The starting design was a 94-residue helical minibinder directed against arsenate reductase from Polynucleobacter, and it sat on the target through its second and third helices.

Target sequence: MKTYNILFLCTHNSGRSIIAEALASTQAKGKFTGYSAGSTPGDTVSPYAIEIAKEHGYDLSKLRSKSWDEYALPDAPHMDFIITVCDNAAGEECPYWPGNPAVAHWGFPDPSLVEGSEEKKRQAYKDVMVGLKKRIDILADLPDESLDSLNIKAIHSQV

Starting design: RLARRLLADPEADRRKRGLLHNFSVVLRATRPESPEKLRRGAEKYAEYLSAEELEDFLVLADVRAAEAGGERRRKIEAARGFGEYVLEVKRELQ

Computed backbone of the complex, before any changes:
Amino acid sequence: MKTYNILFLCTHNSGRSIIAEALASTQAKGKFTGYSAGSTPGDTVSPYAIEIAKEHGYDLSKLRSKSWDEYALPDAPHMDFIITVCDNAAGEECPYWPGNPAVAHWGFPDPSLVEGSEEKKRQAYKDVMVGLKKRIDILADLPDESLDSLNIKAIHSQV
Amino acid sequence: RLARRLLADPEADRRKRGLLHNFSVVLRATRPESPEKLRRGAEKYAEYLSAEELEDFLVLADVRAAEAGGERRRKIEAARGFGEYVLEVKRELQ
Repeated sequence: MKTYNILFLCTHNSGRSIIAEALASTQAKGKFTGYSAGSTPGDTVSPYAIEIAKEHGYDLSKLRSKSWDEYALPDAPHMDFIITVCDNAAGEECPYWPGNPAVAHWGFPDPSLVEGSEEKKRQAYKDVMVGLKKRIDILADLPDESLDSLNIKAIHSQV
Repeated sequence: RLARRLLADPEADRRKRGLLHNFSVVLRATRPESPEKLRRGAEKYAEYLSAEELEDFLVLADVRAAEAGGERRRKIEAARGFGEYVLEVKRELQ
């Protein structure tokens, strides 16, 4: 079975894109390998995103906030898909993505902005996880010949 | 010539601006190391980019350098030089 590489982008690479990386890598029966990066990476991965990744059996040693510059290097893996998961990820200095991957925007509200109890904060990250899982499941069910930018963009509006 | 090309395809222009970023990253990552790493980087981008795309990038880089000053201009000119090298490598491999 062919495995596709998906790069999930968000500004800080601390929450939403981390969850997406873990879900794509674990919840699609080996169809995807998820990666993540940020335009302005933060210092640490959110503990709530780490909890979700752990619950889904993702290798936690792979989790780090990292710059999208790593994917500009010649030795970086080739990406089949680029998916932005927050509304303000792309700036004027957005990298060139080698190989012309399919591109889509699956924007989610920033869960780190939710205030209140620990339970409320966890729930904000779980809401993002649920939304991402729905989209990844649909993407995983598409036949290979249907994996293009138009169909991938349409998933967001259907959910 | 340049204005017409840029206006004809705004998405292609965005991709070429992204190449300035990528080439700057490659140069930073390889400059203290060796010509072999620089060559390997050029070979990978020569595989992904057509000669026409590289030629269009060189024109864009000239426009961006003319708009910039100081250190930003120097960085753009360095990235342009790497683009010329990618094009040279591409011709060697054909």

From binder helix 2, His21 and Arg28 engaged target Asp69, Val25 lay against Asp69 and Ala72, and Gly18, Leu19 and Asn22 met target loop residue Tyr96. From helix 3, Lys44, Tyr45 and Tyr48 reached target Pro74, Ala72 and Pro98, respectively, while Leu49, just beyond it, also touched Tyr96. All structures and effects on binding described here were computational predictions rather than measurements. Each step mutated the parent sequence, meaning the best design up to that point.

The first step was His21Tyr. Binder His21 had hydrogen-bonded to target Asp69 and rested on Pro95. With tyrosine installed, the target was predicted to find the binder an essentially unchanged partner. Tyr21 kept both interactions and added a hydrogen bond and packing with target Trp68. One polar ring apparently substituted for another, but the added contacts brought no clear benefit, and the parent sequence was retained.

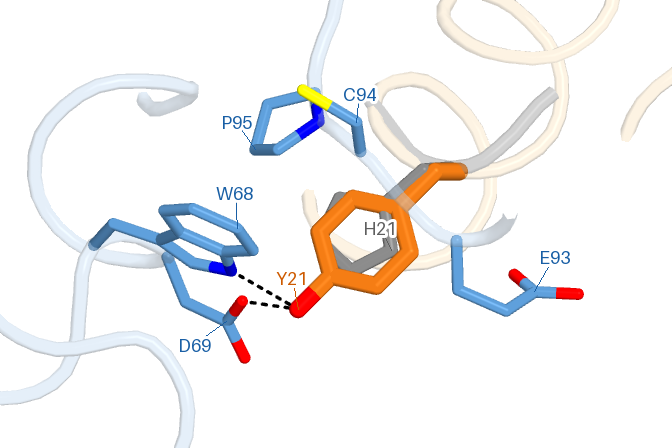
His21Tyr beside target Trp68, Asp69 and Pro95, with the old side chain in gray, the new one in orange and target residues in blue. The close-ups each come from a single predicted structure, whose polar contacts are dashed; the text follows the consensus of the predictions, so the two can differ.

Tyr48Phe removed the hydroxyl from a helix 3 ring that lay on target Pro98. The variant was predicted to bind about as well and was not kept. Phe48 touched target His78 as well as Pro98, while the backbone hydrogen bond between binder Gly18 and target Tyr96 disappeared. The ring seemed to matter more than its hydroxyl.

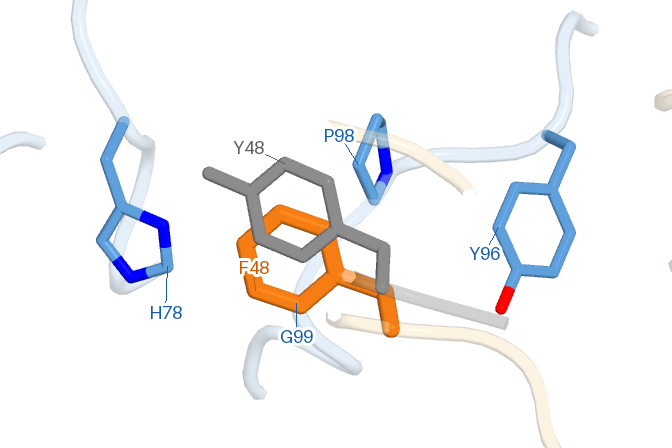
Tyr48Phe with target His78, Tyr96 and Pro98.

The binder was next changed by Asn22Val, where the asparagine had contacted target Ala72, Pro95 and Tyr96 and hydrogen-bonded to the Tyr96 backbone. No net effect on binding was computed, and the parent stood. The pose shifted, however, placing Val22 against Ala72 and Pro98. Binder Gly18 and Leu19 left Tyr96, and His21 left Pro95, while Arg14, Leu19 and Lys37 found target Tyr96, Pro98 and Pro74, respectively. The new contacts may have offset the lost ones.

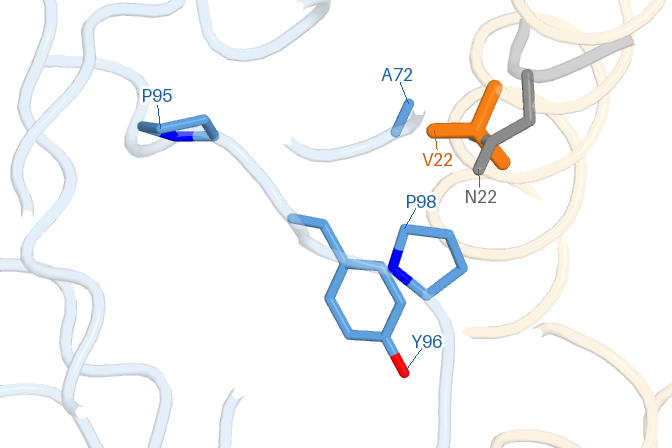
Asn22Val with target Ala72, Pro95, Tyr96 and Pro98.

His21Lys put a flexible cation in place of the ring that met target Asp69 and Pro95. The binder's modelled hold became weaker, and the mutation was dropped. This happened although Lys21 formed a salt bridge with Asp69 and still touched Pro95, and binder Val26 reached target Pro74. A rigid polar ring may suit this site better than a mobile chain.

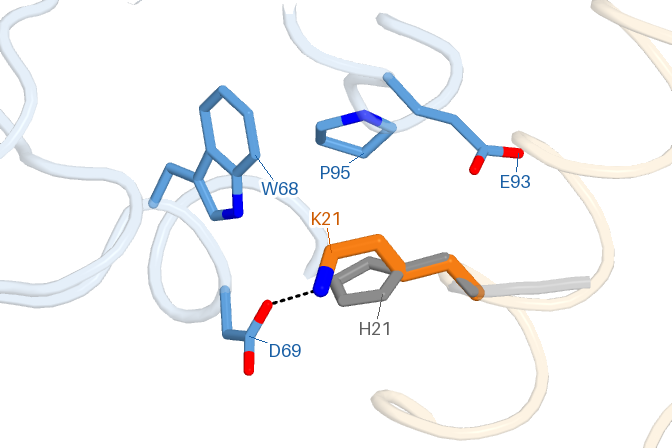
His21Lys with target Trp68, Asp69 and Pro95.

Leu19Ala/Asn22Glu/Arg28Gly/Ala29Val altered helix 2. Leu19 and Asn22 had both met target Tyr96, Arg28 had formed a salt bridge with Asp69, and Ala29 had grazed Leu73. The target was predicted to find this a far looser partner, and it was discarded. No reliable pose emerged. Lost Tyr96 packing, the missing salt bridge and a helix-destabilizing glycine were all plausible causes, but they could not be separated.

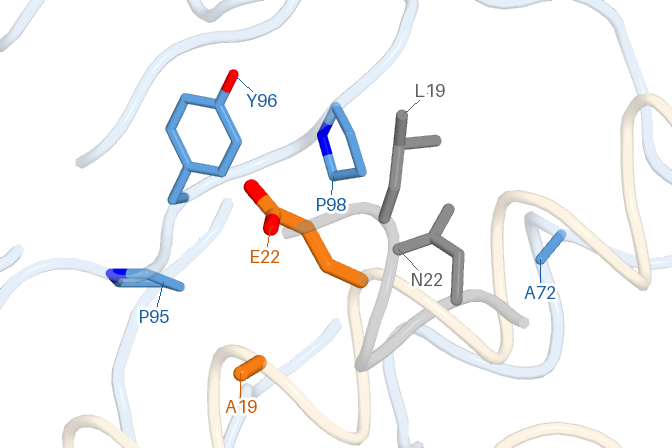
Asn22Glu and Leu19Ala with target Ala72, Pro95, Tyr96 and Pro98.

His21Phe offered a nonpolar ring where histidine had bonded to target Asp69 and touched Pro95. This variant was predicted to bind far worse and was set aside. It could not be placed on the target with confidence. Since phenylalanine differs from the tolerated tyrosine only by a hydroxyl, a hydrogen-bond donor for Asp69 appeared important.

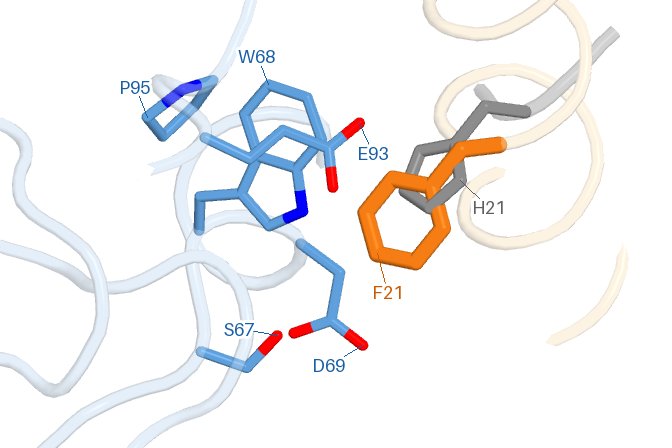
His21Phe with target Trp68, Asp69 and Pro95.

Lys44Glu reversed the charge of a helix 3 residue resting on target Pro74. The computed result was no net effect on binding, so the parent remained. Glu44 still touched Pro74 and hydrogen-bonded to the backbone of target Asp75, but lay near that residue's negative charge, and binder Asn22 lost contact with target Pro95. Gains and penalties may have cancelled.

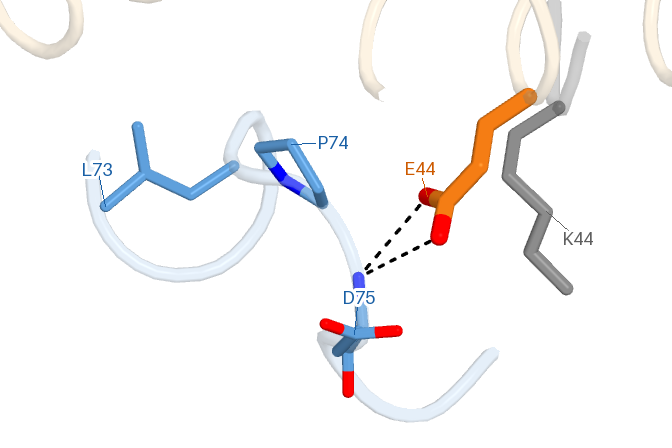
Lys44Glu with target Leu73, Pro74 and Asp75.

Arg72His changed a residue in binder helix 5 that only brushed target Glu93. The predicted hold on the target was about the same, and the mutation was not adopted. His72 made no persistent contact, suggesting that this peripheral encounter had contributed little.

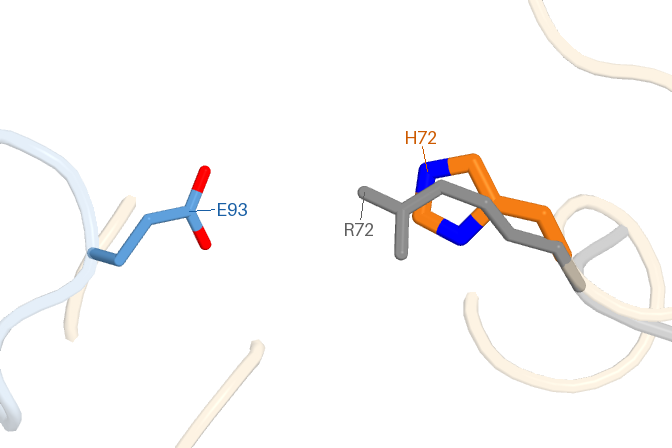
Binder Arg72His with target Glu93.

Tyr45Gln replaced the helix 3 tyrosine that hydrogen-bonded to the backbone of target Ala72 and lay against Tyr96. The target was expected to find the result a much looser partner, and the parent was kept. No dependable binding mode was obtained. Glutamine can donate hydrogen bonds, but it probably lacked the reach and flat surface needed to link these two parts of the target.

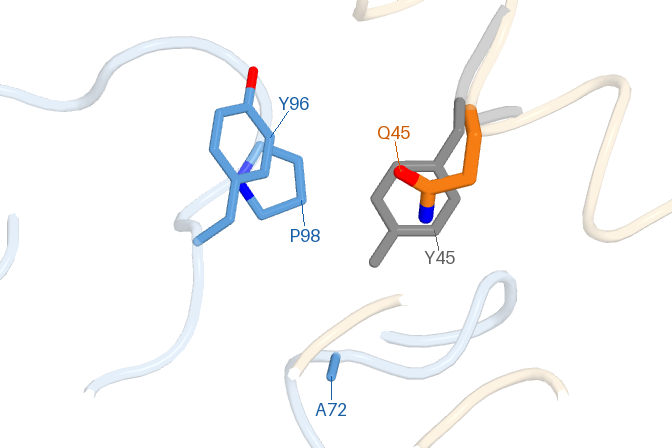
Tyr45Gln, overlaid on the parent's pose, with target Ala72, Tyr96 and Pro98.

His21Leu placed an aliphatic side chain at the binder's contact with target Asp69 and Pro95. The variant was predicted to bind much worse and was rejected. Its position on the target was uncertain. Like phenylalanine, leucine offers a carboxylate no hydrogen bond, which strengthened the inference that this position needed a donor.

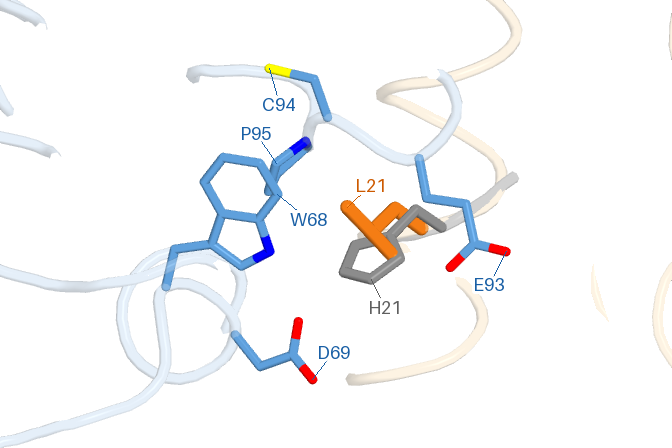
His21Leu, overlaid on the parent's pose, with target Trp68, Asp69 and Pro95.

The binder was then changed by Tyr45Ala, trimming to a methyl group the side chain that joined target Ala72 and Tyr96. A large impairment of predicted binding followed, and the parent was again retained. No trustworthy pose was found. Together with the glutamine result, this suggested that Tyr45 was an anchor, although the roles of its ring and hydroxyl remained unseparated.

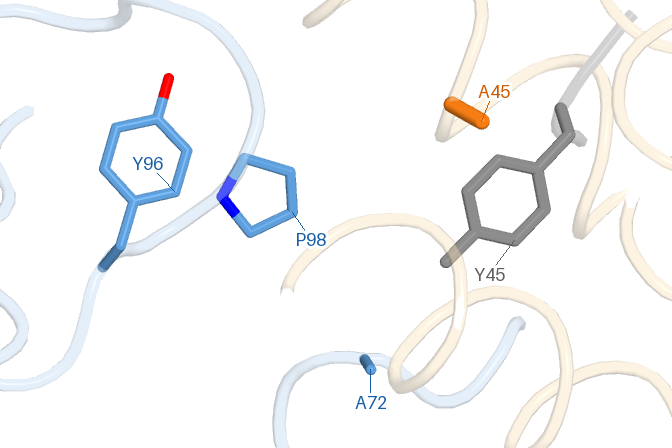
Tyr45Ala with target Ala72, Tyr96 and Pro98.

Thr30Ala altered a helix 2 residue with no lasting target contact. In this variant the binder's modelled hold was stronger, and it became the parent sequence. Ala30 also stayed clear of the target, but binder Arg40 now touched target Pro74. Alanine favors helices more than β-branched threonine does, so the benefit may have been indirect; the contacts alone did not establish its cause.

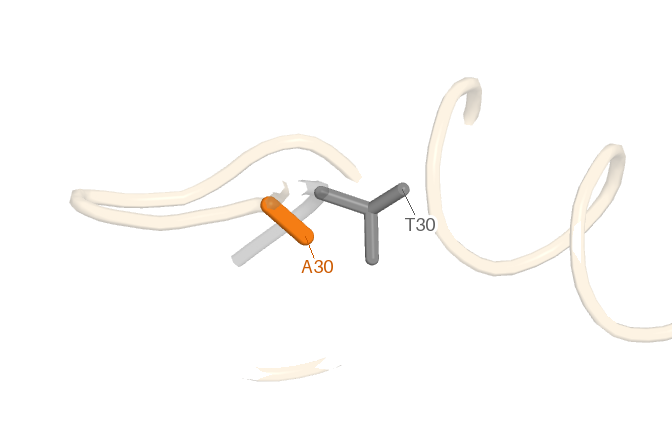
Thr30Ala, with no target residue close enough to be drawn.

Arg40Trp exchanged the helix 3 arginine now resting on target Pro74 for a large aromatic residue. The target was predicted to find this an equivalent partner, and the mutation was not kept at this step. Trp40 lay against target Asp75 instead. Binder Val26 reached Pro74, and Tyr48 touched target His78 and hydrogen-bonded to the Pro74 backbone. Once again, extra contacts did not translate into a computed gain.

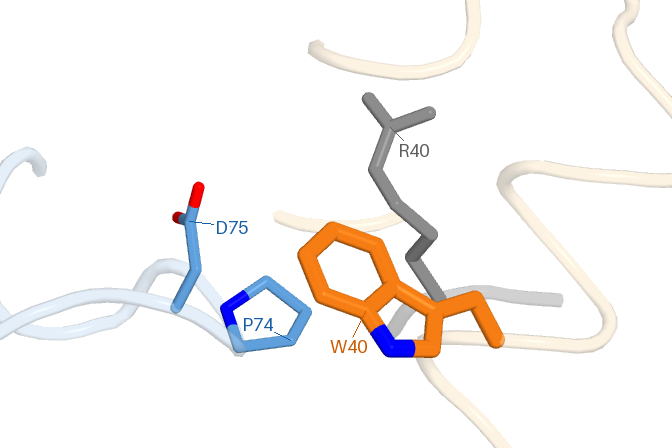
Arg40Trp with target Pro74 and Asp75.

Leu2Arg introduced a charge in helix 1, at a position without stable target contact. The variant was predicted to bind about as well, leaving the parent in place. Arg2 likewise stayed off the target, consistent with a position outside the interface.

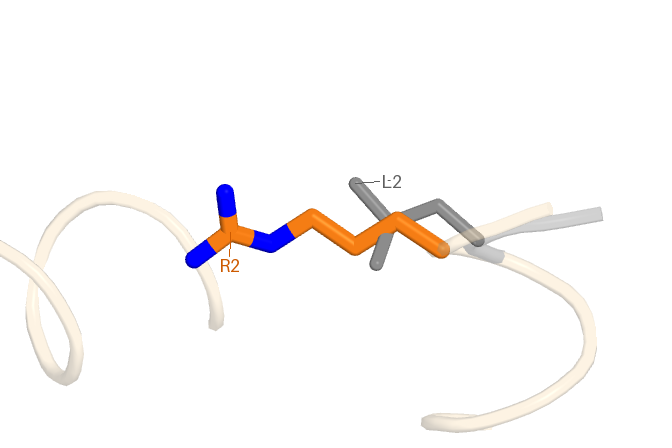
Leu2Arg, with no target residue close enough to be drawn.

Arg17Gln/Gly18Leu/Asn22Gly/Tyr48His came next. Arg17 had made no consistent contact, Gly18 and Asn22 had hydrogen-bonded to the target Tyr96 backbone, Asn22 had also packed against Ala72 and Tyr96, and Tyr48 had covered Pro98. Predicted binding was severely impaired, and the combination was abandoned. No credible pose remained. Leucine might have crowded the Tyr96 loop, and glycine would have removed packing and helix stability, but no single mutation could be blamed.

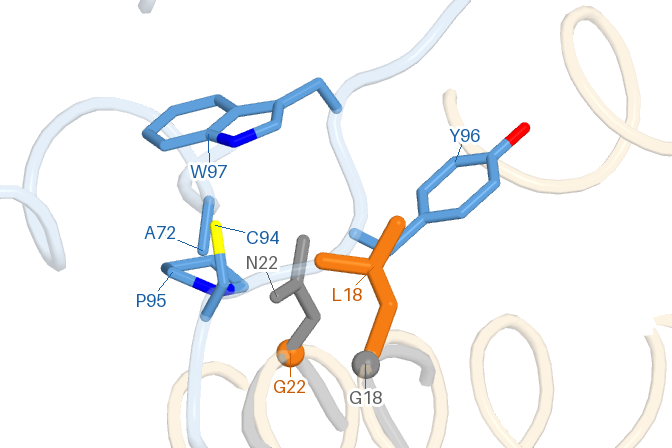
Gly18Leu and Asn22Gly, overlaid on the parent's pose, with target Ala72, Pro95 and Tyr96.

Lys44Tyr replaced a lysine that, in the current parent, touched target Pro74 and hydrogen-bonded to the Leu73 backbone. The binder's predicted hold strengthened, and the variant became the new parent. Tyr44 gave up the hydrogen bond but contacted both Pro74 and Pro98, while binder Ala29 and Tyr48 gained contacts with target Leu73 and His78, respectively. Aromatic rings pack well against proline, and spanning the two target loops probably achieved what neither lysine nor glutamate had.

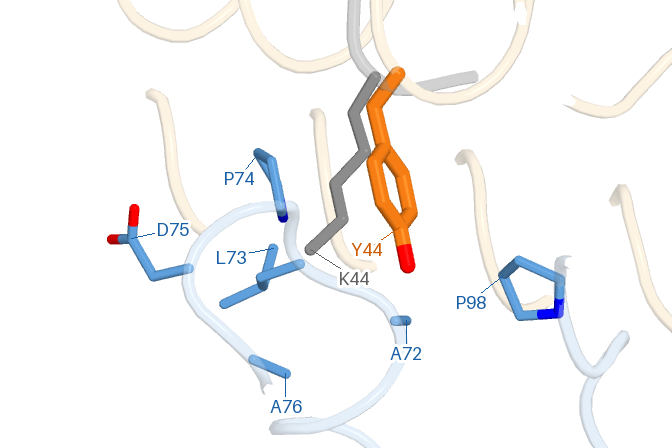
Lys44Tyr with target Leu73, Pro74 and Pro98.

Leu2Arg/Lys16Asn/Arg40Trp/Glu47Arg was then applied. Of the original residues, only Arg40 had a steady contact, with target Pro74. The target was predicted to find this a tighter partner, and all four mutations were carried forward. Trp40 covered both Pro74 and Asp75, whereas Arg2, Asn16 and Arg47 made no lasting contact. Leu2Arg and Arg40Trp had each been neutral alone on the previous parent, and the other two were never tried singly, so the gain could not be assigned to any one of them.

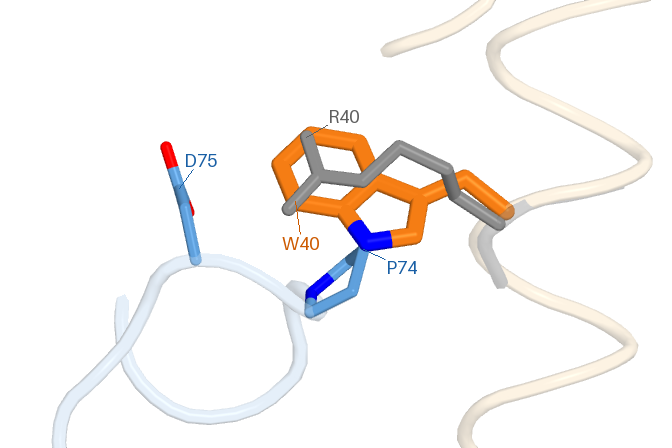
Arg40Trp with target Pro74 and Asp75.

The best design overall therefore carried Leu2Arg/Lys16Asn/Thr30Ala/Arg40Trp/Lys44Tyr/Glu47Arg. It had a confidently modelled interface and was predicted to bind far better than the starting design.

Final design: RRARRLLADPEADRRNRGLLHNFSVVLRAARPESPEKLRWGAEYYARYLSAEELEDFLVLADVRAAEAGGERRRKIEAARGFGEYVLEVKRELQ

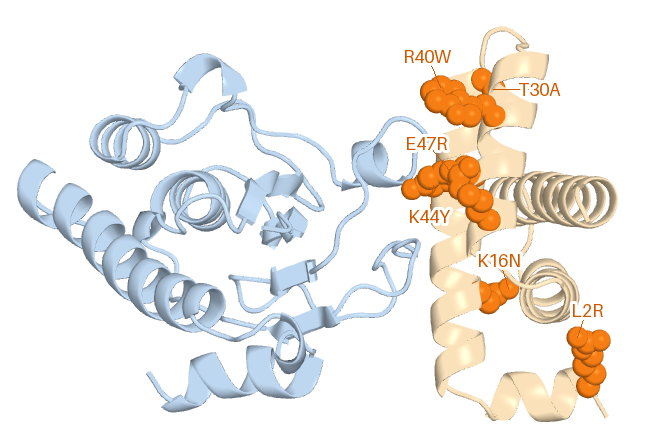
The final complex, with the target in pale blue, the binder in pale orange and side chains that differ from the start as orange spheres.

Taken together, the predictions favored a binder that met target Asp69 with polar groups and covered the proline-rich loops with aromatic rings. Binder position 21 did best with a hydrogen-bonding ring, histidine or tyrosine, and position 45 with tyrosine linking target Ala72 and Tyr96. Tyrosine at 44 was favored across Pro74 and Pro98, position 48 accepted tyrosine or phenylalanine, and alanine was preferred to threonine at 30. Tryptophan at 40 fitted beside Pro74 and Asp75 without a demonstrated benefit of its own. The best design also kept the Arg28 salt bridge to Asp69 and the packing of Leu19, Val25 and Leu49, none of which was tested alone, along with Asn22, for which valine was tolerated in a shifted pose. The predictions disfavored phenylalanine, leucine and, less severely, lysine at 21, glutamine or alanine at 45, and the combined mutations that remodelled the helix 2 face against target Tyr96.